# A helical minibinder on the loops of a cupin barrel

The binder covers a patch of loops and adjoining strands on its target, a Cupin 2 conserved barrel domain protein. This surface comprises a histidine-bearing loop, a glycine-aspartate turn followed by an arginine, and a loop running from serine to proline. All structures and outcomes described here are computed, so they are plausible predictions that no measurement has confirmed.

Target sequence: MEERYYDMKSLPSKEVAPGVKGKFAHSKEMTIAWWEIEKDALLKMHSHDHEQVVNVIEGTLQVIVGDRTWILTPGSVLVIPSGVPHEAKGVTSCRVIDAFYPVREDYKE

Starting binder, 90 residues: EKERVKALMREYGLPDEKNYLYMLRAFARIVARPGASEEEVVRQARAGFRMAKSNGASPERLEALERIMRRLARSPGLEEAVRRVREEFR

In silico complex, binder last:
């Protein structure tokens, strides 16, 4: 298997919810998502089989995991275990990088 | 154990939705883990009921979720804990 290169800036953007746009790079095992989240944009509470690592790059993001609320700022890292319900909301406009394991097949274009 | 969760969902009439499936699979893994605390079980159950309610689940669906979780629970103590958490969402 050869290495894979992505220029994330050149990737098409996908709007997965109103005001929540992502660009995705996939390996065999994982997905990296670059998110742009508008202020007040809401990704409603949901769950997925993938473990998710949320890394805030710019702005302020509210994440509710189960019954706990987290306010994330640049440098914050939050690990969301597989199957745990969560939601996210832009307190400001945000740039966020997520890692998912296993690969998010539902994000492939 | 994915198939056991799906079978319970069918038995109790819970819609075959991925949000329910994945939340219940995580619940099953938590209750099966050696050393899992009642607090950890309750936290997942509460999160599941909260998710269902925020997505418009009927009282019937909340009851189905409770019954499935109790079937997955390892002990009468955990079943009672789930039942009490359900009361928070009446």
């Amino acid at each position: 298997m050869e290495e894979r290169y992505y220029d994330m800036k050149s990737l098409p953007s996908k709007e997965v919810a109103p005001g929540v746009k992502g660009k995705f790079a996939h390996s065999k095992e994982m997905t990296i998502a670059w998110w742009e989240i508008e202020k007040d944009a809401l990704l409603k509470m949901h769950s997925h089989d993938h473990e998710q690592v949320v890394n805030v790059i710019e702005g302020t993001l509210q994440v509710i995991v189960g019954d706990r609320t987290w306010i994330l700022t640049p440098g914050s890292v939050l690990v969301i275990p597989s199957g745990v319900p969560h939601e996210a909301k832009g307190v400001t406009s945000c740039r966020v990088i997520d890692a998912f394991y296993p690969v998010r097949e539902d994000y492939k274009e | 154990e994915k198939e056991r969760v799906k079978a319970l969902m069918r038995e109790y009439g819970l819609p075959d939705e991925k949000n329910y499936l994945y939340m219940l699979r995580a619940f099953a893994r938590i209750v099966a883990r050696p050393g899992a605390s009642e607090e950890e079980v309750v936290r997942q159950a509460r999160a599941g009921f909260r998710m269902a309610k925020s997505n418009g689940a009927s009282p019937e669906r909340l009851e189905a979720l409770e019954r499935i979780m109790r079937r997955l629970a390892r002990s009468p103590g955990l079943e009672e804990a789930v039942r009490r958490v359900r009361e928070e969402f009446r």

At the start, the binder's helix 2 lies along target His46 to Asp49 and reaches the target's Ser82 to Pro85 loop. Helix 3 spans target Met45, Pro85 and the turn from Gly66 to Arg68. Each variant is built from, and compared with, the parent sequence, meaning the best design so far. Swaps are always in the binder, and target residues are identified as such.

## The contact face of helices 2 and 3

Here Val5Ile, Arg43Ala and Met51Trp are examined together, and predicted binding is greatly diminished. In the parent, Val5 on helix 1 makes no lasting contact, Arg43 lies against the similarly charged target Arg68, and Met51 nestles among target Met45, His46 and Pro85. The variant cannot be placed reliably on the target. A rigid indole may not fit where flexible methionine does, but the swaps are not separated. The starting design remains the parent sequence.

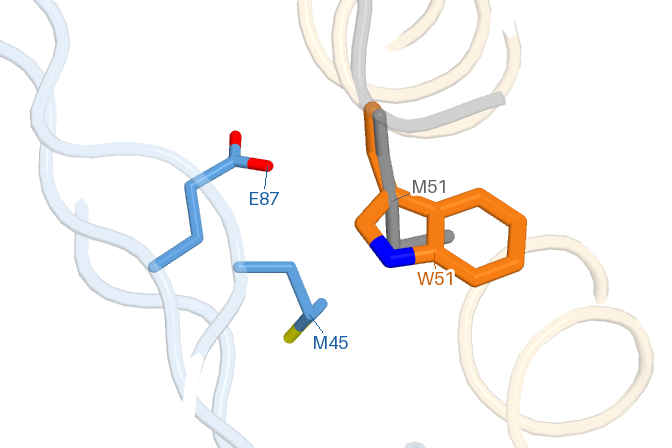
Met51Trp near target Met45 and Glu87, with the old binder laid onto the new pose, the old side chain gray, the new one orange and target residues blue. Only one of the repeated predictions is pictured each time, with dashes for its possible hydrogen bonds; the description keeps to bonds found in a majority of the models.

What is modeled in this case is Glu39Gln, and it appears to leave binding about the same. Neither side chain holds a steady target contact from this helix 3 position, which may be why removing the charge matters little. The swap is not kept.

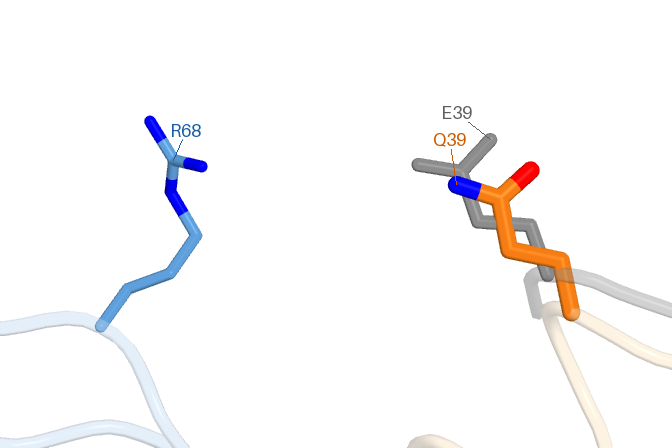
Glu39Gln shown with target Arg68.

According to the prediction, Tyr22His, Ala26Tyr and Ala47Val make the binder worse at holding the target. The parent's Tyr22 lies across target Ser47, His48 and Asp49, while Ala26 meets target Gly83 and Ala47 meets target Gly66 and Pro85. No dependable pose emerges for the variant. Alanines facing glycines usually sit close to the opposing backbone, so crowding is plausible, as is poorer coverage by the smaller ring at 22. The parent stands.

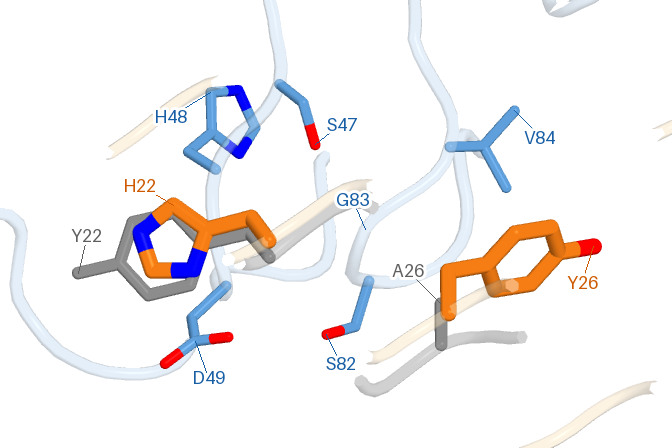
Tyr22His and Ala26Tyr with target Ser47 to Asp49 and Ser82 to Val84.

Here the swaps are Asn19Tyr, Arg29Asn and Arg43Tyr, and modeled binding falls sharply. Asn19 normally rests on target His46 and exchanges hydrogen bonds with target Ser47, Arg29 bonds to target Ser82, and Arg43 leans on target Arg68. The variant's placement is uncertain. Tyrosine probably cannot reproduce asparagine's compact bonding geometry, though any of the swaps could contribute. None is carried forward.

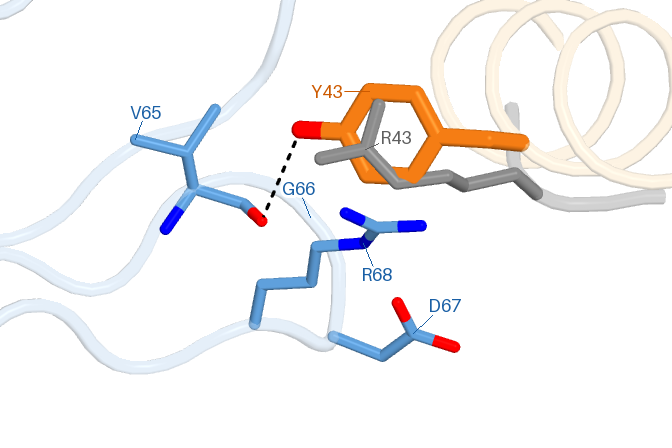
Arg43Tyr beside target Val65 to Arg68.

Modeled next are Tyr22Leu, Arg25Ala and Met51Tyr, which appear to impair binding severely. They remove the ring covering target Ser47 to Asp49, the arginine forming a salt bridge with target Asp49, and the methionine beside target Met45. With no trustworthy pose, the likely reading is a combined loss of packing and charge pairing. The parent is unchanged.

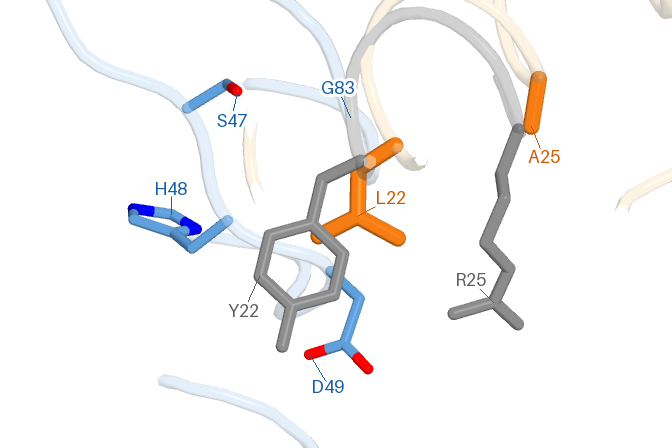
Tyr22Leu and Arg25Ala with target Ser47, His48, Asp49 and Gly83.

By the prediction, Ala7Arg, Asn19Glu and Met51Trp leave the binder far worse at holding the target. Ala7 on helix 1 has no steady contact, whereas Asn19 and Met51 both touch target His46. The variant finds no convincing pose, perhaps because a new charge and a bulky ring disturb the same loop. It is set aside.

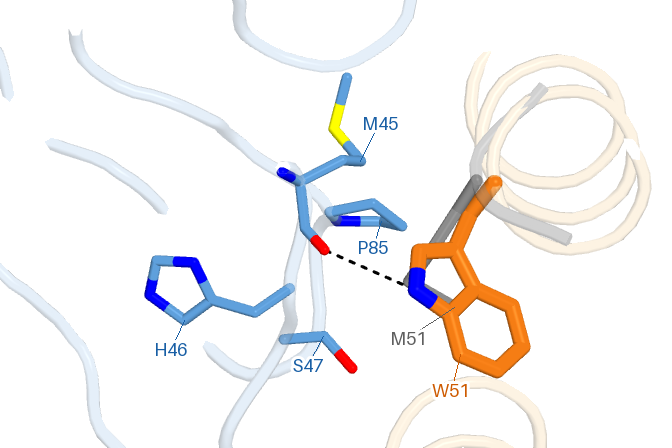
Met51Trp among target Met45, His46, Ser47 and Pro85.

## Around the target's Gly66 turn and neighboring loops

Here Ala47Gly is examined alone, and predicted binding is greatly enhanced. The alanine presses on target Gly66 and Pro85, while glycine only grazes these and target Met45. Glycine usually costs helix stability, so the gain suggests that the methyl group keeps helix 3 from seating well. Consistent with this, Arg43 now bonds to the backbone of target Val65 and pairs with target Asp67. This variant becomes the parent sequence.

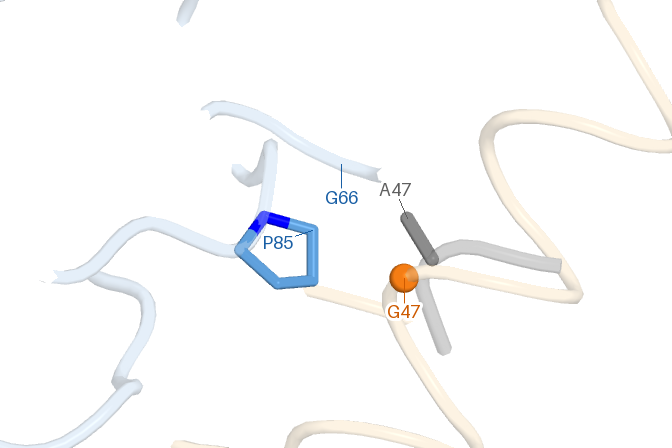
Ala47Gly facing target Gly66 and Pro85.

What is modeled now is Arg43Ser, and it appears to impair binding. Serine replaces the like-charge encounter with target Arg68 by a hydrogen bond, and binder Arg50 gains packing against target Met45. However, the links from position 43 to target Val65 and Asp67 disappear, which seems to cost more in this background. The parent keeps Arg43.

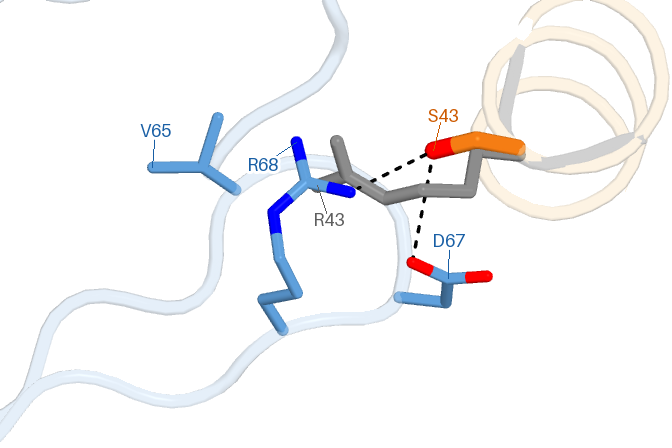
Arg43Ser with target Val65, Asp67 and Arg68.

According to the prediction, Asn19Gln, Arg25Asn and Arg43Ser weaken the binder's hold. Gln19 preserves the contacts with target His46 and Ser47, and Ser43 bonds to target Asp67 and Arg68. The short, neutral Asn25 loses the salt bridge to target Asp49, and Arg29 lets go of target Ser82. A looser helix 2 could explain the decline, and the variant is dropped.

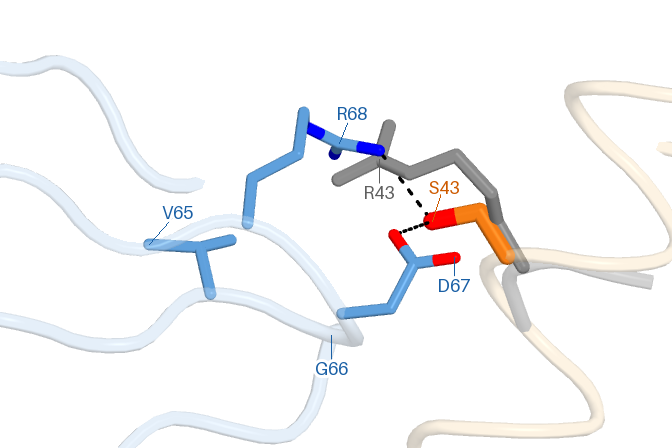
Arg43Ser alongside target Val65 to Arg68.

Here Arg29His, Gln44Met and Met51Glu are examined, and computed binding is much diminished. In the parent, Arg29 bonds to target Ser82, Gln44 bonds to the backbone of target Gly83, and Met51 sits against target Met45, His46 and Pro85. The new complex is too uncertain to read. Burying a carboxylate against methionine and proline would be costly, although the other swaps may share the blame. The parent stays.

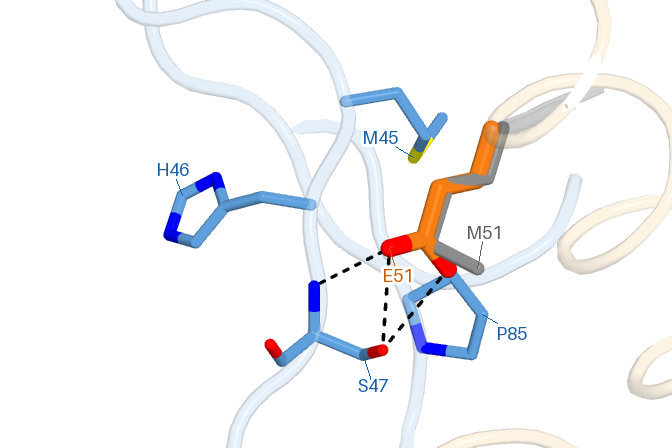
Met51Glu with target Met45, His46, Ser47 and Pro85.

The case modeled next combines Asn19Gln, Arg43Ser and Gln44Ile, and it appears to enhance binding. Gln19 still touches target His46 and bonds to the backbone of target Ser47. Ser43 engages target Asp67 through backbone and side chain alike, and also bonds to target Arg68. Ile44 gives up the bond to target Gly83 and just brushes target Val84 and Pro85.

Elsewhere, Arg50 gains packing on target Met45 and a salt bridge to target Glu87, and Asn55 shifts its hydrogen bond from target Met45 to target Lys44. Arg29 leaves target Ser82, and Met51 leaves target Pro85. These scattered changes suggest that helix 3 settles differently. All three swaps enter the parent sequence.

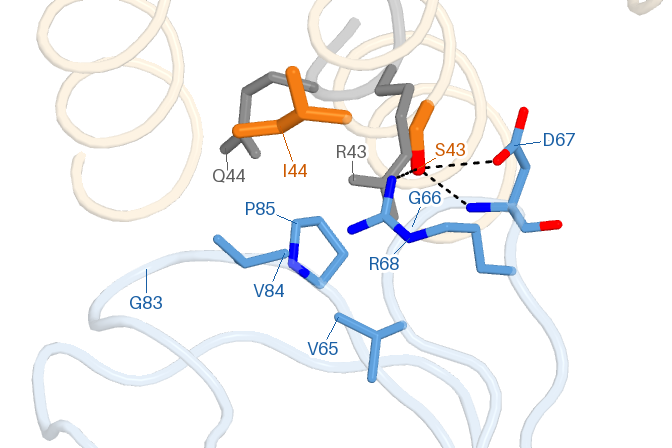
Arg43Ser and Gln44Ile with target Val65 to Arg68 and Gly83 to Pro85.

The prediction for Gln19Met is a binder worse at holding the target. Glutamine's contact with target His46 and bond to the target Ser47 backbone give way to a glancing touch on that serine. Tyr22 also loses target Ser47 and Asn55 loses target Lys44, although Met51 regains target Pro85. This stretch of backbone probably needs a hydrogen-bonding partner, a role methionine fills poorly. Gln19 is retained.

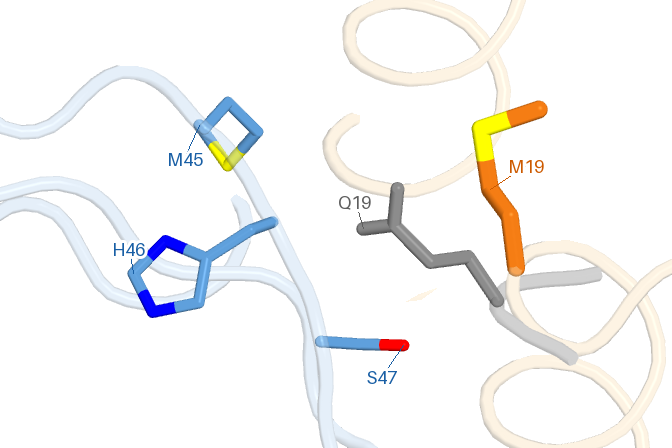
Gln19Met next to target Met45, His46 and Ser47.

Here Gln19Glu, Met23Val and Ser43Asn are examined, and expected binding drops steeply. Glu19 keeps glutamine's contacts, and Val23, like methionine, meets target Pro85. Asn43 rests on target Gly66 and Arg68 but retains only a bond to the target Asp67 backbone from serine's network, while Arg50 gains a bond to target Gly66. The thinner network or the added charge may be responsible, though the contacts do not fully explain so large a fall. The parent is kept.

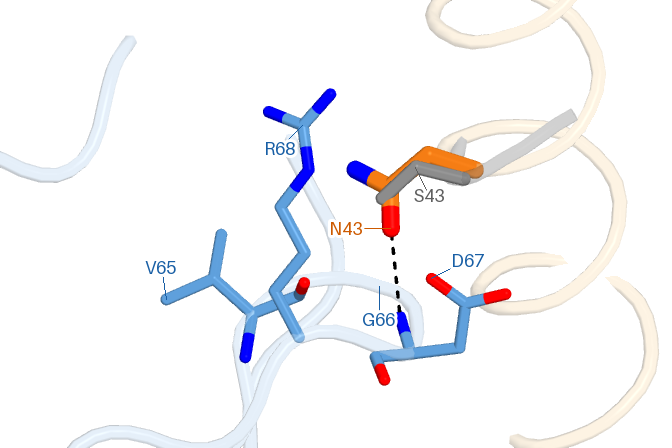
Ser43Asn with target Val65 to Arg68.

## Helix 3 and the supporting fold

What is modeled in this variant is Ile44Asp, Gly48Leu and Met51His, and binding appears badly impaired. The parent's Ile44 and Gly48 both skim target Pro85, and Met51 lies along target Met45 to Ser47. No reliable arrangement is found afterward. Charge or bulk near the proline, or a polar ring in place of methionine, could each unseat the helix. The swaps are discarded.

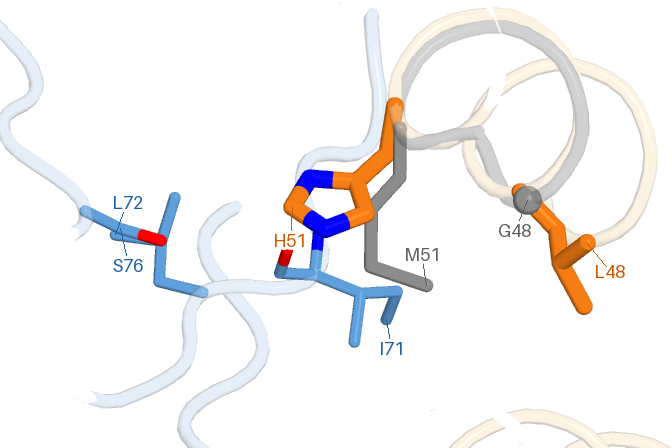
Met51His and Gly48Leu with target Ile71, Leu72 and Ser76, the old binder laid onto the new pose.

According to the prediction, Gly48Leu, Arg50Gln and Ser54Thr make the binder far worse at holding the target. Leucine again adds bulk where glycine skims target Pro85. Glutamine lacks the charge that pairs Arg50 with target Glu87, and threonine adds a branch where Ser54 lightly meets target Lys44 and Met45. The pose is unresolved, so crowding and lost charge pairing remain inferences. The parent carries on.

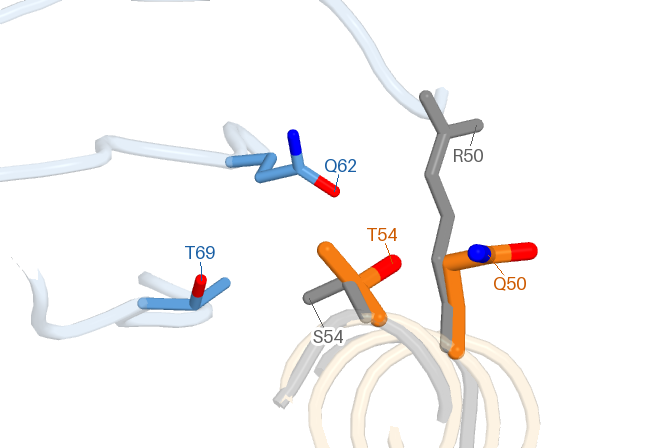
Arg50Gln and Ser54Thr with target Gln62 and Thr69, the old binder laid onto the new pose.

Here the reversal Ser43Arg is examined, and predicted binding is greatly diminished. Arginine recovers its bond to target Val65 and salt bridge to target Asp67, but forfeits serine's close hydrogen bonds and again puts positive charge beside target Arg68. Since arginine is preferred alongside Asn19 and Gln44, the choice at 43 seems to depend on those positions, plausibly the adjacent 44. Ser43 stays.

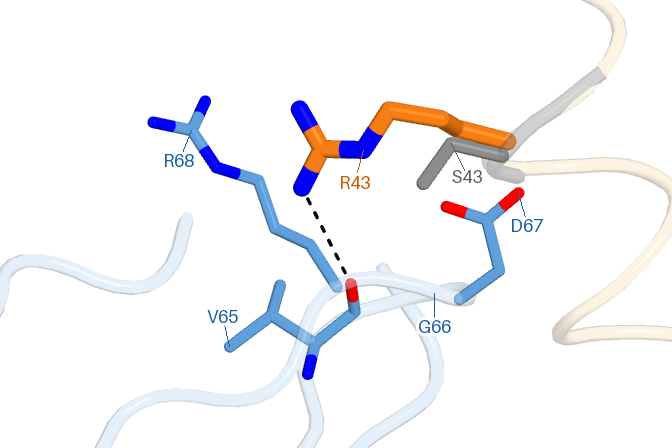
Ser43Arg beside target Val65 to Arg68.

Modeled in this case are Leu21Phe and Ile30Thr on helix 2 and Met69Leu on helix 4, which together appear to enhance binding. None has a steady target contact before or after. Packing against target Ser47 passes from Tyr22 to Gln19, which hardly explains the gain, so an adjustment within the binder's fold is possible. All three are carried forward.

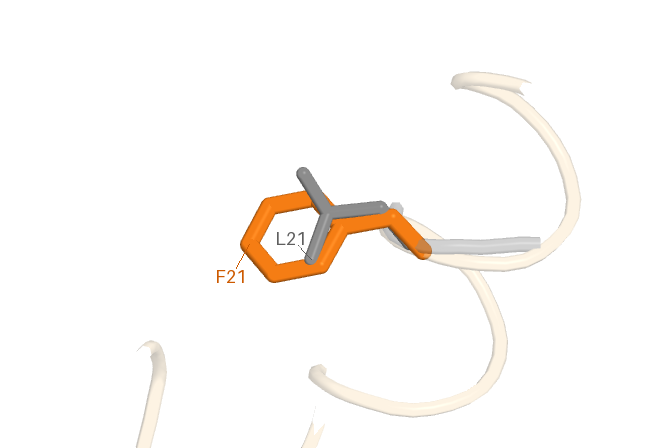
Leu21Phe, with no target residue near enough to draw.

## The interface as a whole

The best design overall carries Asn19Gln, Leu21Phe, Ile30Thr, Arg43Ser, Gln44Ile, Ala47Gly and Met69Leu, and it is predicted to bind far better than the start.

Final sequence: EKERVKALMREYGLPDEKQYFYMLRAFARTVARPGASEEEVVSIARGGFRMAKSNGASPERLEALERILRRLARSPGLEEAVRRVREEFR

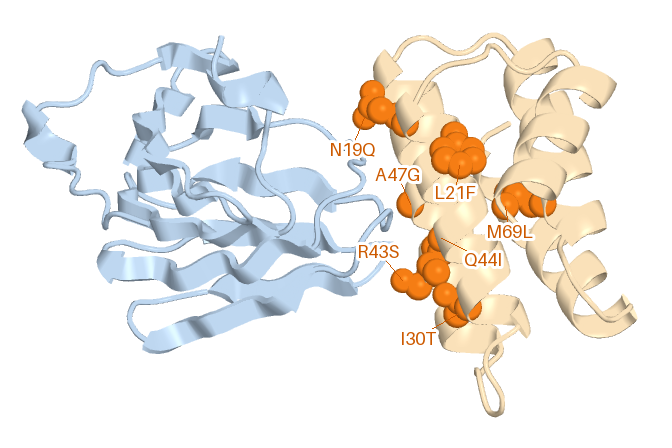
The whole final complex, with the target pale blue, the binder pale orange and side chains that differ from the start as orange spheres.

On helix 3, the predictions favor small residues facing the target's turn. Glycine at 47 is the clearest single gain. Serine at 43 bonds closely to target Asp67, but outperforms arginine only in the background containing Gln19 and Ile44. Flexible Met51 covers target Met45 to Ser47, and Ser54 and Asn55 bond to target Lys44. Complementary charges surround them: Arg46 with target Asp67, Arg50 with target Glu87, and Glu39 with target Arg68, although Glu39 seems dispensable in the starting design.

On helix 2, the predictions favor an amide at 19 for the target Ser47 backbone, tyrosine at 22 over target His48, and arginine at 25 opposite target Asp49. Nonpolar Met23 and small Ala26 meet target Pro85 and Gly83, respectively.

The predictions disfavor methionine at 19. With less certainty, because these swaps come in groups, they also argue against larger side chains at 26, 47 and 48, rings at 51, and acids at 19, 44 or 51.